# Mutating a minibinder against a CdiI immunity protein

The target was a CdiI immunity protein domain-containing protein from Burkholderiaceae.

Target sequence: MKYFNLDQLIGGYFNEDFDYWGNTIEELVRACASGGTPEMINATVAEIDQFKSDHAGNLDAAFEENFGGQFDPALWGHTAESFLDELKRLLLSE

Starting binder sequence: MSDEEKLKEVRKKILYNTRIFLKENPGSEEVKELVQQVLHLGFAIYVLGTEKAKDAFEEIVEKLKDFGQDEIVELLKEFYEVMKRLE

Co-folded model of the target and the binder:
């Protein structure tokens, strides 16, 4: 699976039942990362970079295709790009 | 079905069933923690590999059995076996 870690983060923590884990993007990322290893964090960041590189020019459509069934970044005040950038910022600030 | 497609399918079912497990146990910190351990096990198996994740996998499976979560146990075993073939 090409984006396993990113999909696990979004599917596991940013689904309709997100409020079991937190109420902000930061809280959800912290919940995911709290039991994580440097290897997990680095793999997830690398997948974010790869996703943006693979879908340059159609990022919104690709994000919708891959993650749109459970998560809509617009409901959180983000575009696909700004959401992915925020995830990366938070993962790297661990 | 290829192992890549099977991996995708099994992972979706794990995520779905862990959400059901949470919803059936509102307010349980123990269940919340166990579900988080299941999600982290997915990261560990994929990132570190099945050999390094083996002890965590076995421990989590036993905890899930204690909660009667046989469907999640079967899905995790399937996920582990598929990942072993793919790595």
């Amino acid at each position: 699976m090409k984006y396993f870690n990113l999909d696990q983060l979004i599917g596991g923590y940013f689904n309709e039942d997100f409020d079991y884990w937190g109420n902000t993007i930061e809280e959800l990322v912290r919940a995911c990362a709290s039991g994580g290893t440097p290897e997990m964090i680095n793999a997830t960041v690398a997948e974010i970079d790869q996703f943006k590189s693979d879908h340059a020019g159609n990022l919104d459509a690709a994000f919708e295709e891959n993650f749109g069934g459970q998560f809509d970044p617009a409901l959180w005040g983000h575009t696909a790009e700004s959401f992915l950038d925020e995830l990366k910022r938070l993962l790297l600030s661990e | 079905m290829s192992d890549e497609e099977k991996l995708k399918e099994v992972r979706k079912k794990i995520l779905y069933n862990t959400r059901i497990f949470l919803k059936e146990n509102p307010g349980s910190e123990e269940v919340k923690e166990l579900v988080q351990q299941v999600l982290h096990l997915g990261f560990a198996i994929y990132v570190l590999g099945t050999e390094k994740a083996k002890d965590a996998f076995e421990e989590i499976v036993e905890k899930l059995k204690d909660f009667g979560q046989d469907e999640i146990v079967e899905l995790l075993k399937e996920f582990y076996e598929v990942m072993k073939r793919l790595e």

All structures and binding outcomes described here were computed, and none was measured experimentally.

## 1. L7K+L22F

L7K+L22F pushed predicted binding sharply downward. In the parent's first helix, Leu7 had rested on target Met1, and Leu22 on target Tyr20 and Trp21. The mutant gave no reliable complex, so the effects of the added charge and the bulkier ring could not be traced.

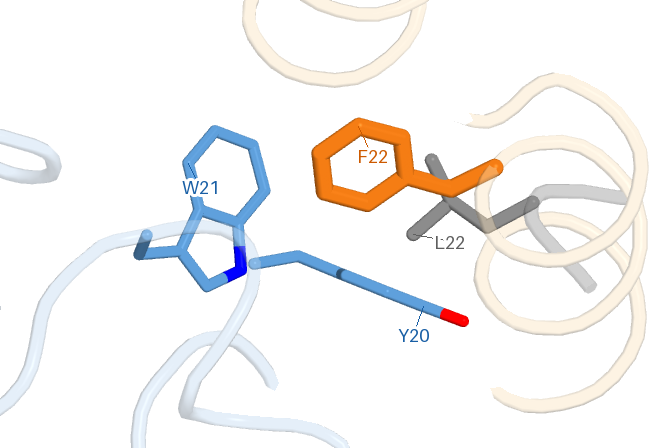
L22F near target Tyr20 and Trp21, with the old side chain gray, the new one orange and target residues blue. Throughout, dashed lines are the polar contacts of just the one model drawn; only those that persist from model to model count as bonds in the text.

## 2. E4D+F43E+V47E

For predicted binding, E4D+F43E+V47E was highly detrimental. Phe43, on the binder's second helix, had lain against target Asn5, Gln8, Leu9, Cys32 and Met40. Glutamate lost Asn5, Leu9 and Cys32, and probably suited this partly nonpolar site poorly. Binder Glu47 hydrogen-bonded to target Asn5 but approached the target's own Glu47, a likely repulsion. The shorter Asp4 lost the hydrogen bond to target Met1.

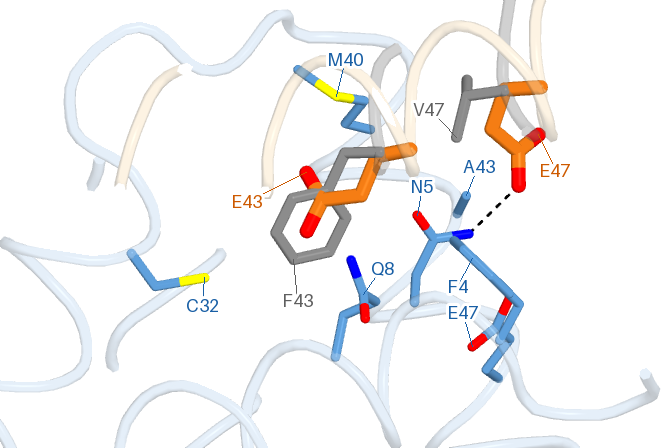
F43E and V47E near target Phe4, Asn5, Gln8, Met40 and Glu47.

## 3. Q36A+G42S

Following Q36A+G42S, the binder was predicted to bind far more weakly. Ala36 still touched target Trp21 but could not replace glutamine's hydrogen bond to the backbone of target Ala31. Ser42, like glycine, only grazed the target. Binder Leu7 and Arg11 also left target Met1, suggesting a wider disturbance.

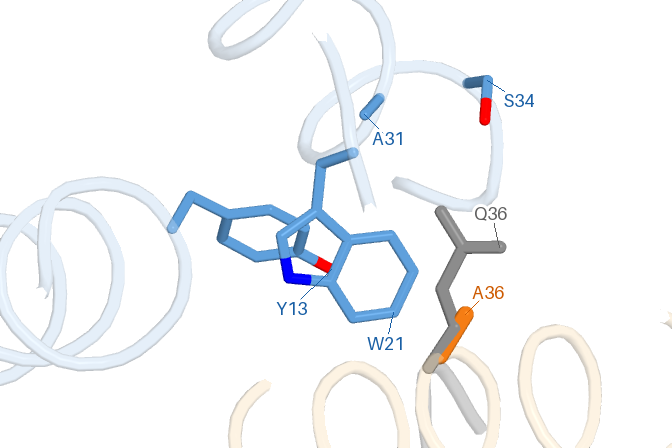
Q36A near target Trp21, Ala31 and Ser34.

## 4. F43A+L48I

Once F43A+L48I was made, the modelled grip was much looser than the parent's. Of the Phe43 ring's target partners, alanine retained only Met40, presumably leaving the site underfilled. Ile48 also lost leucine's contact with target Glu39.

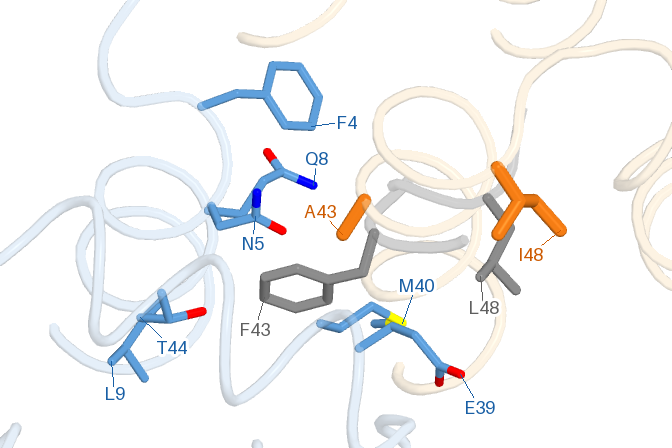
F43A and L48I near target Gln8, Leu9, Glu39 and Met40.

## 5. L15Q+Q36K

L15Q+Q36K drove predicted binding steeply down. Gln15 stayed on target Gly11 and hydrogen-bonded to target Gln8, while binder Arg11 lost its own bond to Gln8, so the two may have competed. Lys36 remained on target Trp21 and switched its hydrogen bond from target Ala31 to Ser34.

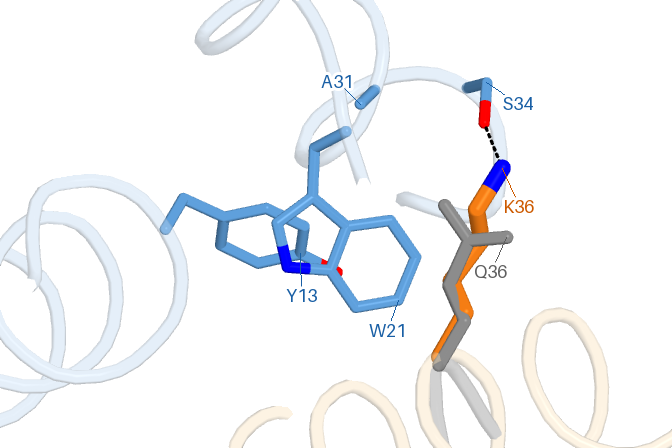
Q36K near target Tyr13, Trp21, Ala31 and Ser34.

## 6. E4K+L39F

In the prediction, E4K+L39F was very harmful to binding. Reversing the charge at binder position 4 removed the hydrogen bond to the backbone of target Met1. Phe39 kept leucine's contacts with target Gln8, Gly12 and Tyr13, but binder Arg11 lost its bond to Gln8, perhaps because the larger ring shifted the fit.

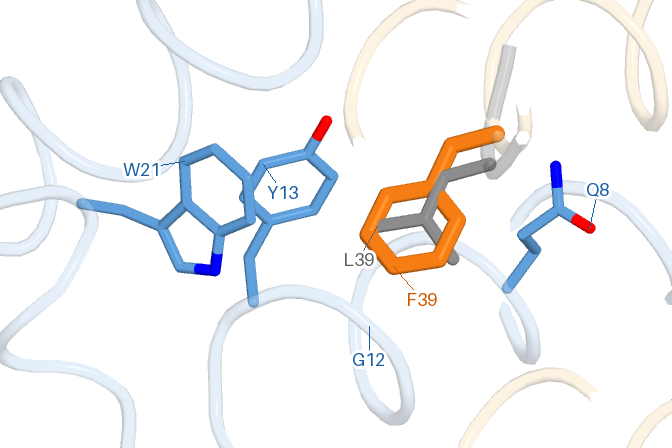
L39F near target Gln8, Gly12 and Tyr13.

## 7. Q36K+H40S+Y46F

After Q36K+H40S+Y46F, the binder was expected to bind more strongly. Lys36 again exchanged target Ala31 for Ser34, so that switch alone was unlikely to explain the loss in round 5. Ser40 hydrogen-bonded to the backbone of target Gly35, whereas histidine had bonded to Cys32; a small side chain may fit better against glycine. Phe46 gave up tyrosine's hydrogen bond to target Met1 but lay against both Met1 and Phe4. Their contributions could not be separated, and all three mutations passed into the new parent.

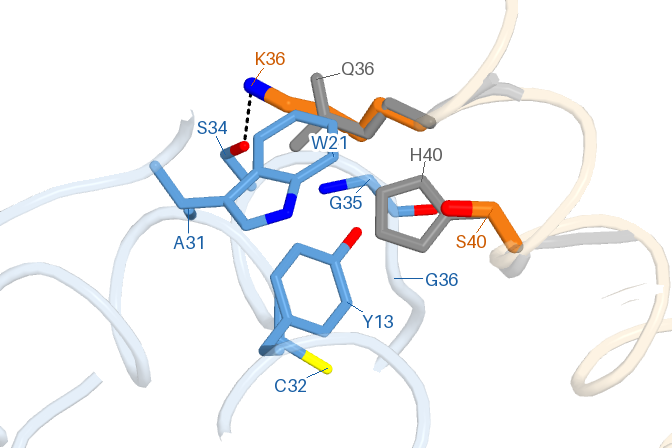
Q36K and H40S near target Trp21, Cys32, Ser34 and Gly35.

## 8. V35K+L39V

With V35K+L39V in place, the computed grip was looser than the parent's. Lys35 stayed against target Trp21 and added a hydrogen bond to the backbone of target Gly12. However, the shorter Val39 no longer reached Gly12, and binder Ser40 stopped packing against target Gly35. The new bond apparently did not compensate.

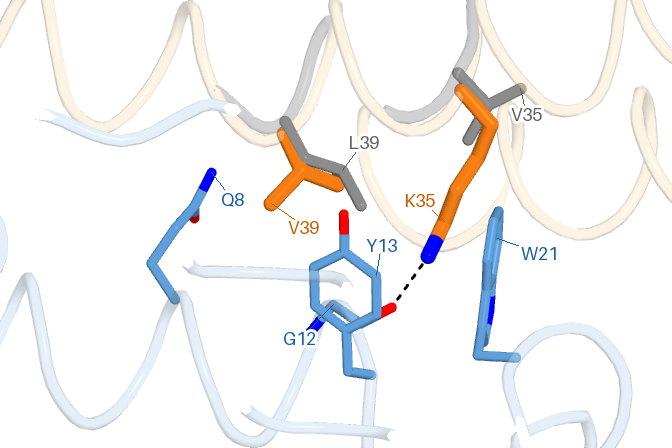
L39V and V35K near target Gln8, Gly12, Tyr13 and Trp21.

## 9. E4L+V35Q

E4L+V35Q sent predicted binding far lower. Leu4 touched target Met1, as glutamate had in this parent. Gln35 only brushed target Trp21, where valine had offered a compact nonpolar surface to the indole ring, making this the more visible loss.

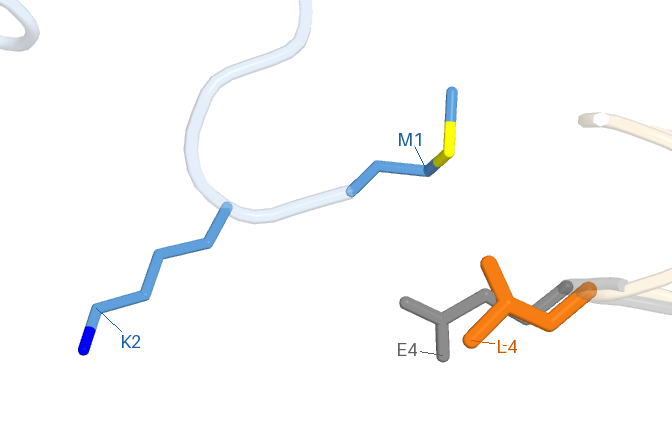
E4L near target Met1 and Lys2.

## 10. V35T+F43Y

For modelled binding, V35T+F43Y was strongly detrimental. Thr35 still met target Trp21, and Tyr43 kept most of phenylalanine's partners, replacing packing on target Leu9 with a hydrogen bond to its backbone. The contacts did not explain so large a loss, although burying new hydroxyl groups may have been costly.

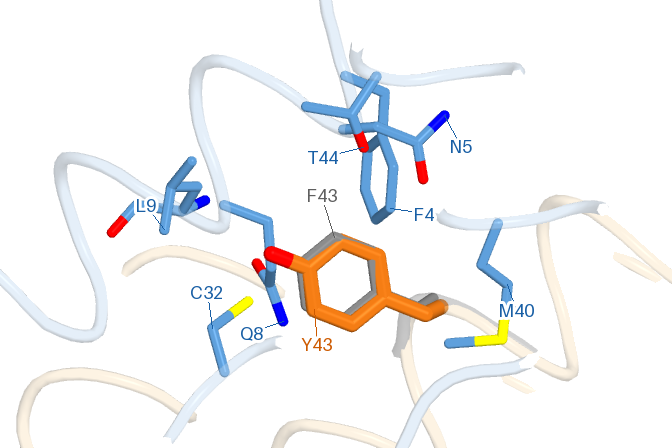
F43Y near target Asn5, Gln8, Leu9, Cys32 and Met40.

## 11. E4A+F79V

Following E4A+F79V, predicted binding was much weaker. Ala4 lost contact with target Met1, as did binder Leu7 and Lys8. In the binder's fourth helix, Val79 fell short of target Phe4, which the phenyl ring had reached. Trimming both side chains probably loosened the hold on the target's N-terminus.

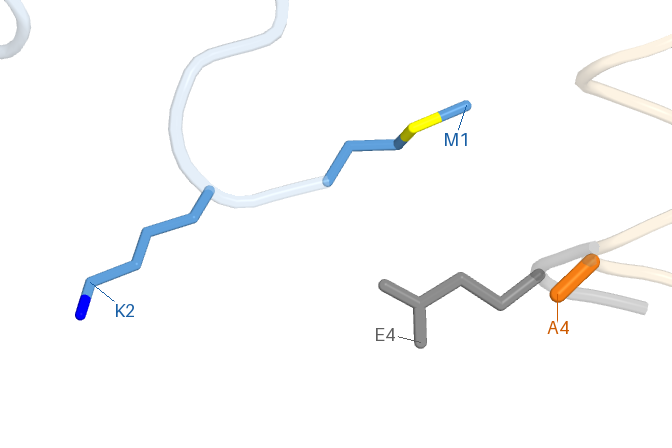
E4A near target Met1 and Lys2.

## 12. R11K+L15M+R19I

Once R11K+L15M+R19I was introduced, the expected grip was far looser than the parent's. Lys11 preserved the salt bridge to target Asp7 but lost arginine's hydrogen bond to the backbone of target Phe4. Met15 stayed on target Gly11 and also touched Gln8. Uncharged Ile19 gave up the salt bridges to target Glu16 and Asp17, plausibly a major cost beside this acidic loop.

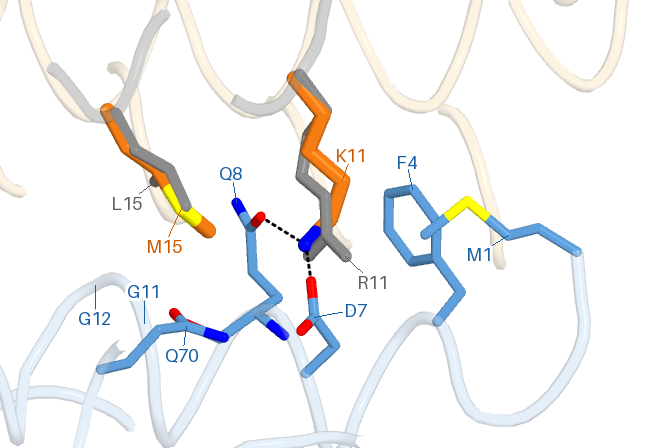
R11K and L15M near target Phe4, Asp7, Gln8 and Gly11.

## 13. K23R+G42Q

K23R+G42Q pushed predicted binding upward. Arg23 maintained lysine's salt bridge to target Asp17, though not its contact with target Tyr20. Gln42 lay against target Gln8, which glycine had scarcely touched. The gain may have come from filling that space, from arginine's broader charged group, or from both. The pair was carried into the new parent.

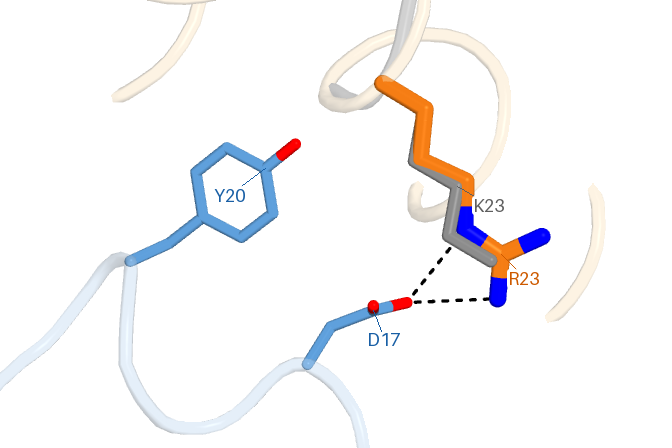
K23R near target Asp17 and Tyr20.

## 14. L7F+L22V+V35I

Computationally, L7F+L22V+V35I was very unfavorable for binding. Phe7 extended from target Met1 to Phe4, and Ile35 stayed on target Trp21. The shorter Val22, however, kept only target Tyr20 and lost Trp21, while binder Phe43 drew away from target Leu9. These losses may have outweighed the added contacts.

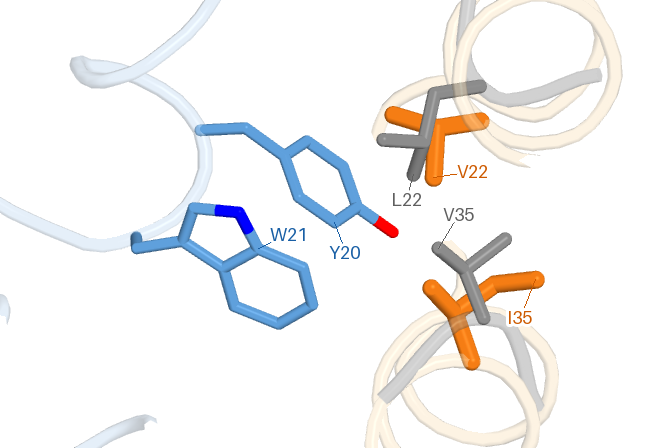
L22V and V35I near target Tyr20 and Trp21.

## 15. R23L+V35W+K36V

After R23L+V35W+K36V, the binder was predicted to bind much more weakly. Leu23 touched target Asp17 without a salt bridge, and Val36 could not hydrogen-bond to target Ser34. Trp35 spread beyond target Trp21 onto Gly12 and Tyr13, but this larger nonpolar footprint apparently did not make up for the lost polar pairings.

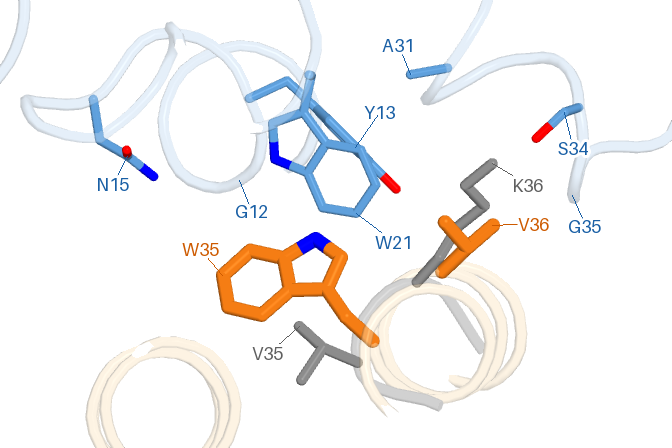
K36V and V35W near target Gly12, Tyr13, Trp21 and Ser34.

## 16. K8R+F46L

With K8R+F46L made, the modelled grip was much looser than the parent's. Arg8 largely lost lysine's contact with target Met1. Leu46 touched target Met1 and Phe4 but lacked an aromatic ring to set against the latter. Binder Phe43 again left target Leu9, though these modest changes only partly explained the drop.

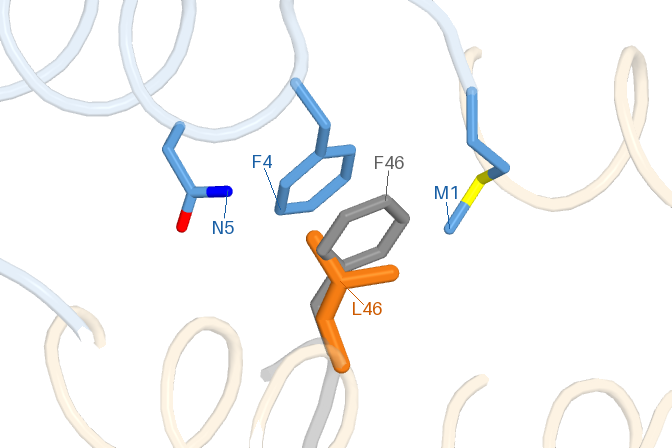
F46L near target Met1, Phe4 and Asn5.

## 17. L7M+L15R

L7M+L15R left predicted binding essentially where it was. Met7 reached target Phe4 as well as Met1. Arg15 stayed on target Gly11 while adding a salt bridge to Asp7 and hydrogen bonds to Asp7, Gln8 and Gln70. The cost of desolvating and ordering arginine may have offset these gains, and the parent was retained.

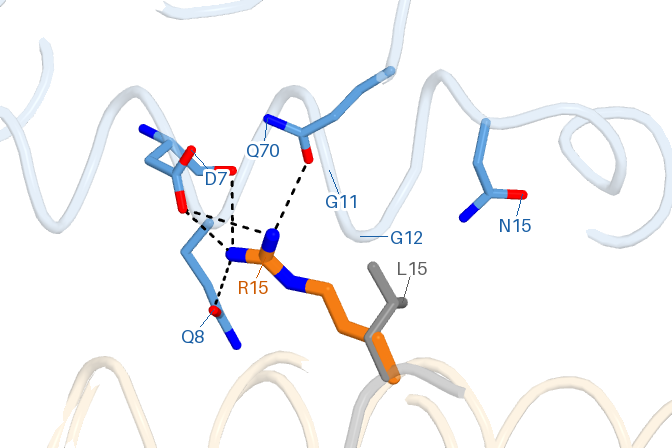
L15R near target Asp7, Gln8, Gly11 and Gln70.

## 18. R23M+K32E

For predicted binding, R23M+K32E was severely detrimental. In the parent, Arg23 had paired with target Asp17, while Lys32 had hydrogen-bonded to the backbone of target Tyr20 and rested on Trp21. No dependable complex emerged, but both mutations removed positive charge near the target's acidic loop, a plausible cause.

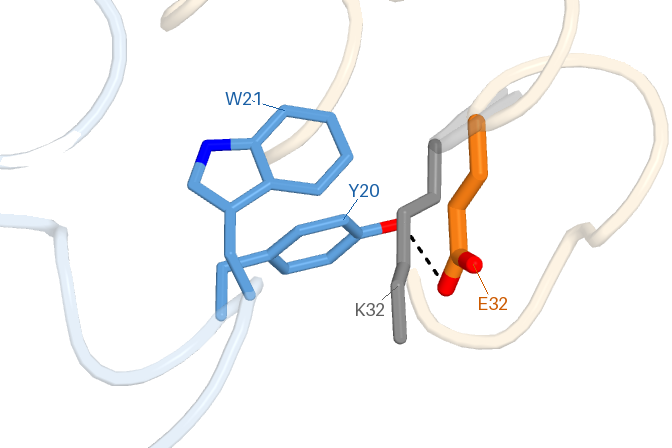
K32E near target Tyr20 and Trp21.

## What the target favors in a binder

The best design came from round 13 and carried K23R+Q36K+H40S+G42Q+Y46F. It was predicted to bind far better than the starting binder, with a confidently modelled interface.

Final binder sequence: MSDEEKLKEVRKKILYNTRIFLRENPGSEEVKELVKQVLSLQFAIFVLGTEKAKDAFEEIVEKLKDFGQDEIVELLKEFYEVMKRLE

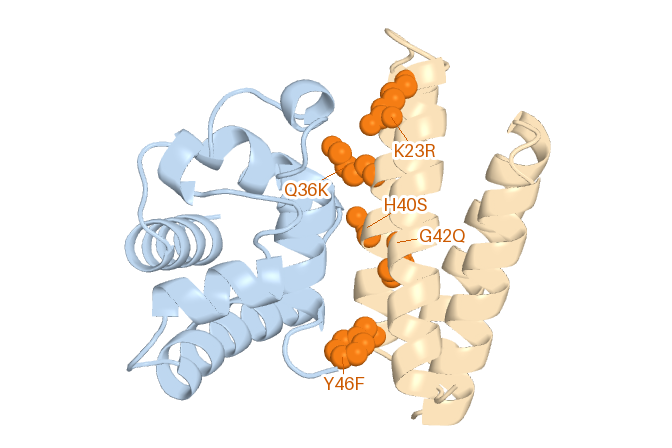
The final complex, with the target pale blue, the binder pale orange and side chains that differ from the start as orange spheres.

Because mutations always came in groups, the preferences at individual positions remain inferences. The predictions favored a nonpolar core on the binder: Phe43 against target Leu9, Cys32 and Met40, Leu39 over target Gly12 and Tyr13, and Leu22 and Val35 against target Trp21. Binder Phe46 and Phe79 supplied rings for target Phe4, and Leu7 and Lys8 covered target Met1.

Around this core they favored positive and polar side chains. Binder Arg11 paired with target Asp7, Arg19 and Arg23 with Asp17, and Lys32 with the Tyr20 backbone. Binder Lys36 bonded to target Ser34, the small Ser40 fitted against Gly35, and Gln42 reached Gln8.

The predictions argued against shrinking or adding polarity to the core, replacing Val35, removing positive charge near target Asp17, or placing an acid beside target Glu47. Extra hydrogen bonds or bulk did not by themselves ensure better predicted binding.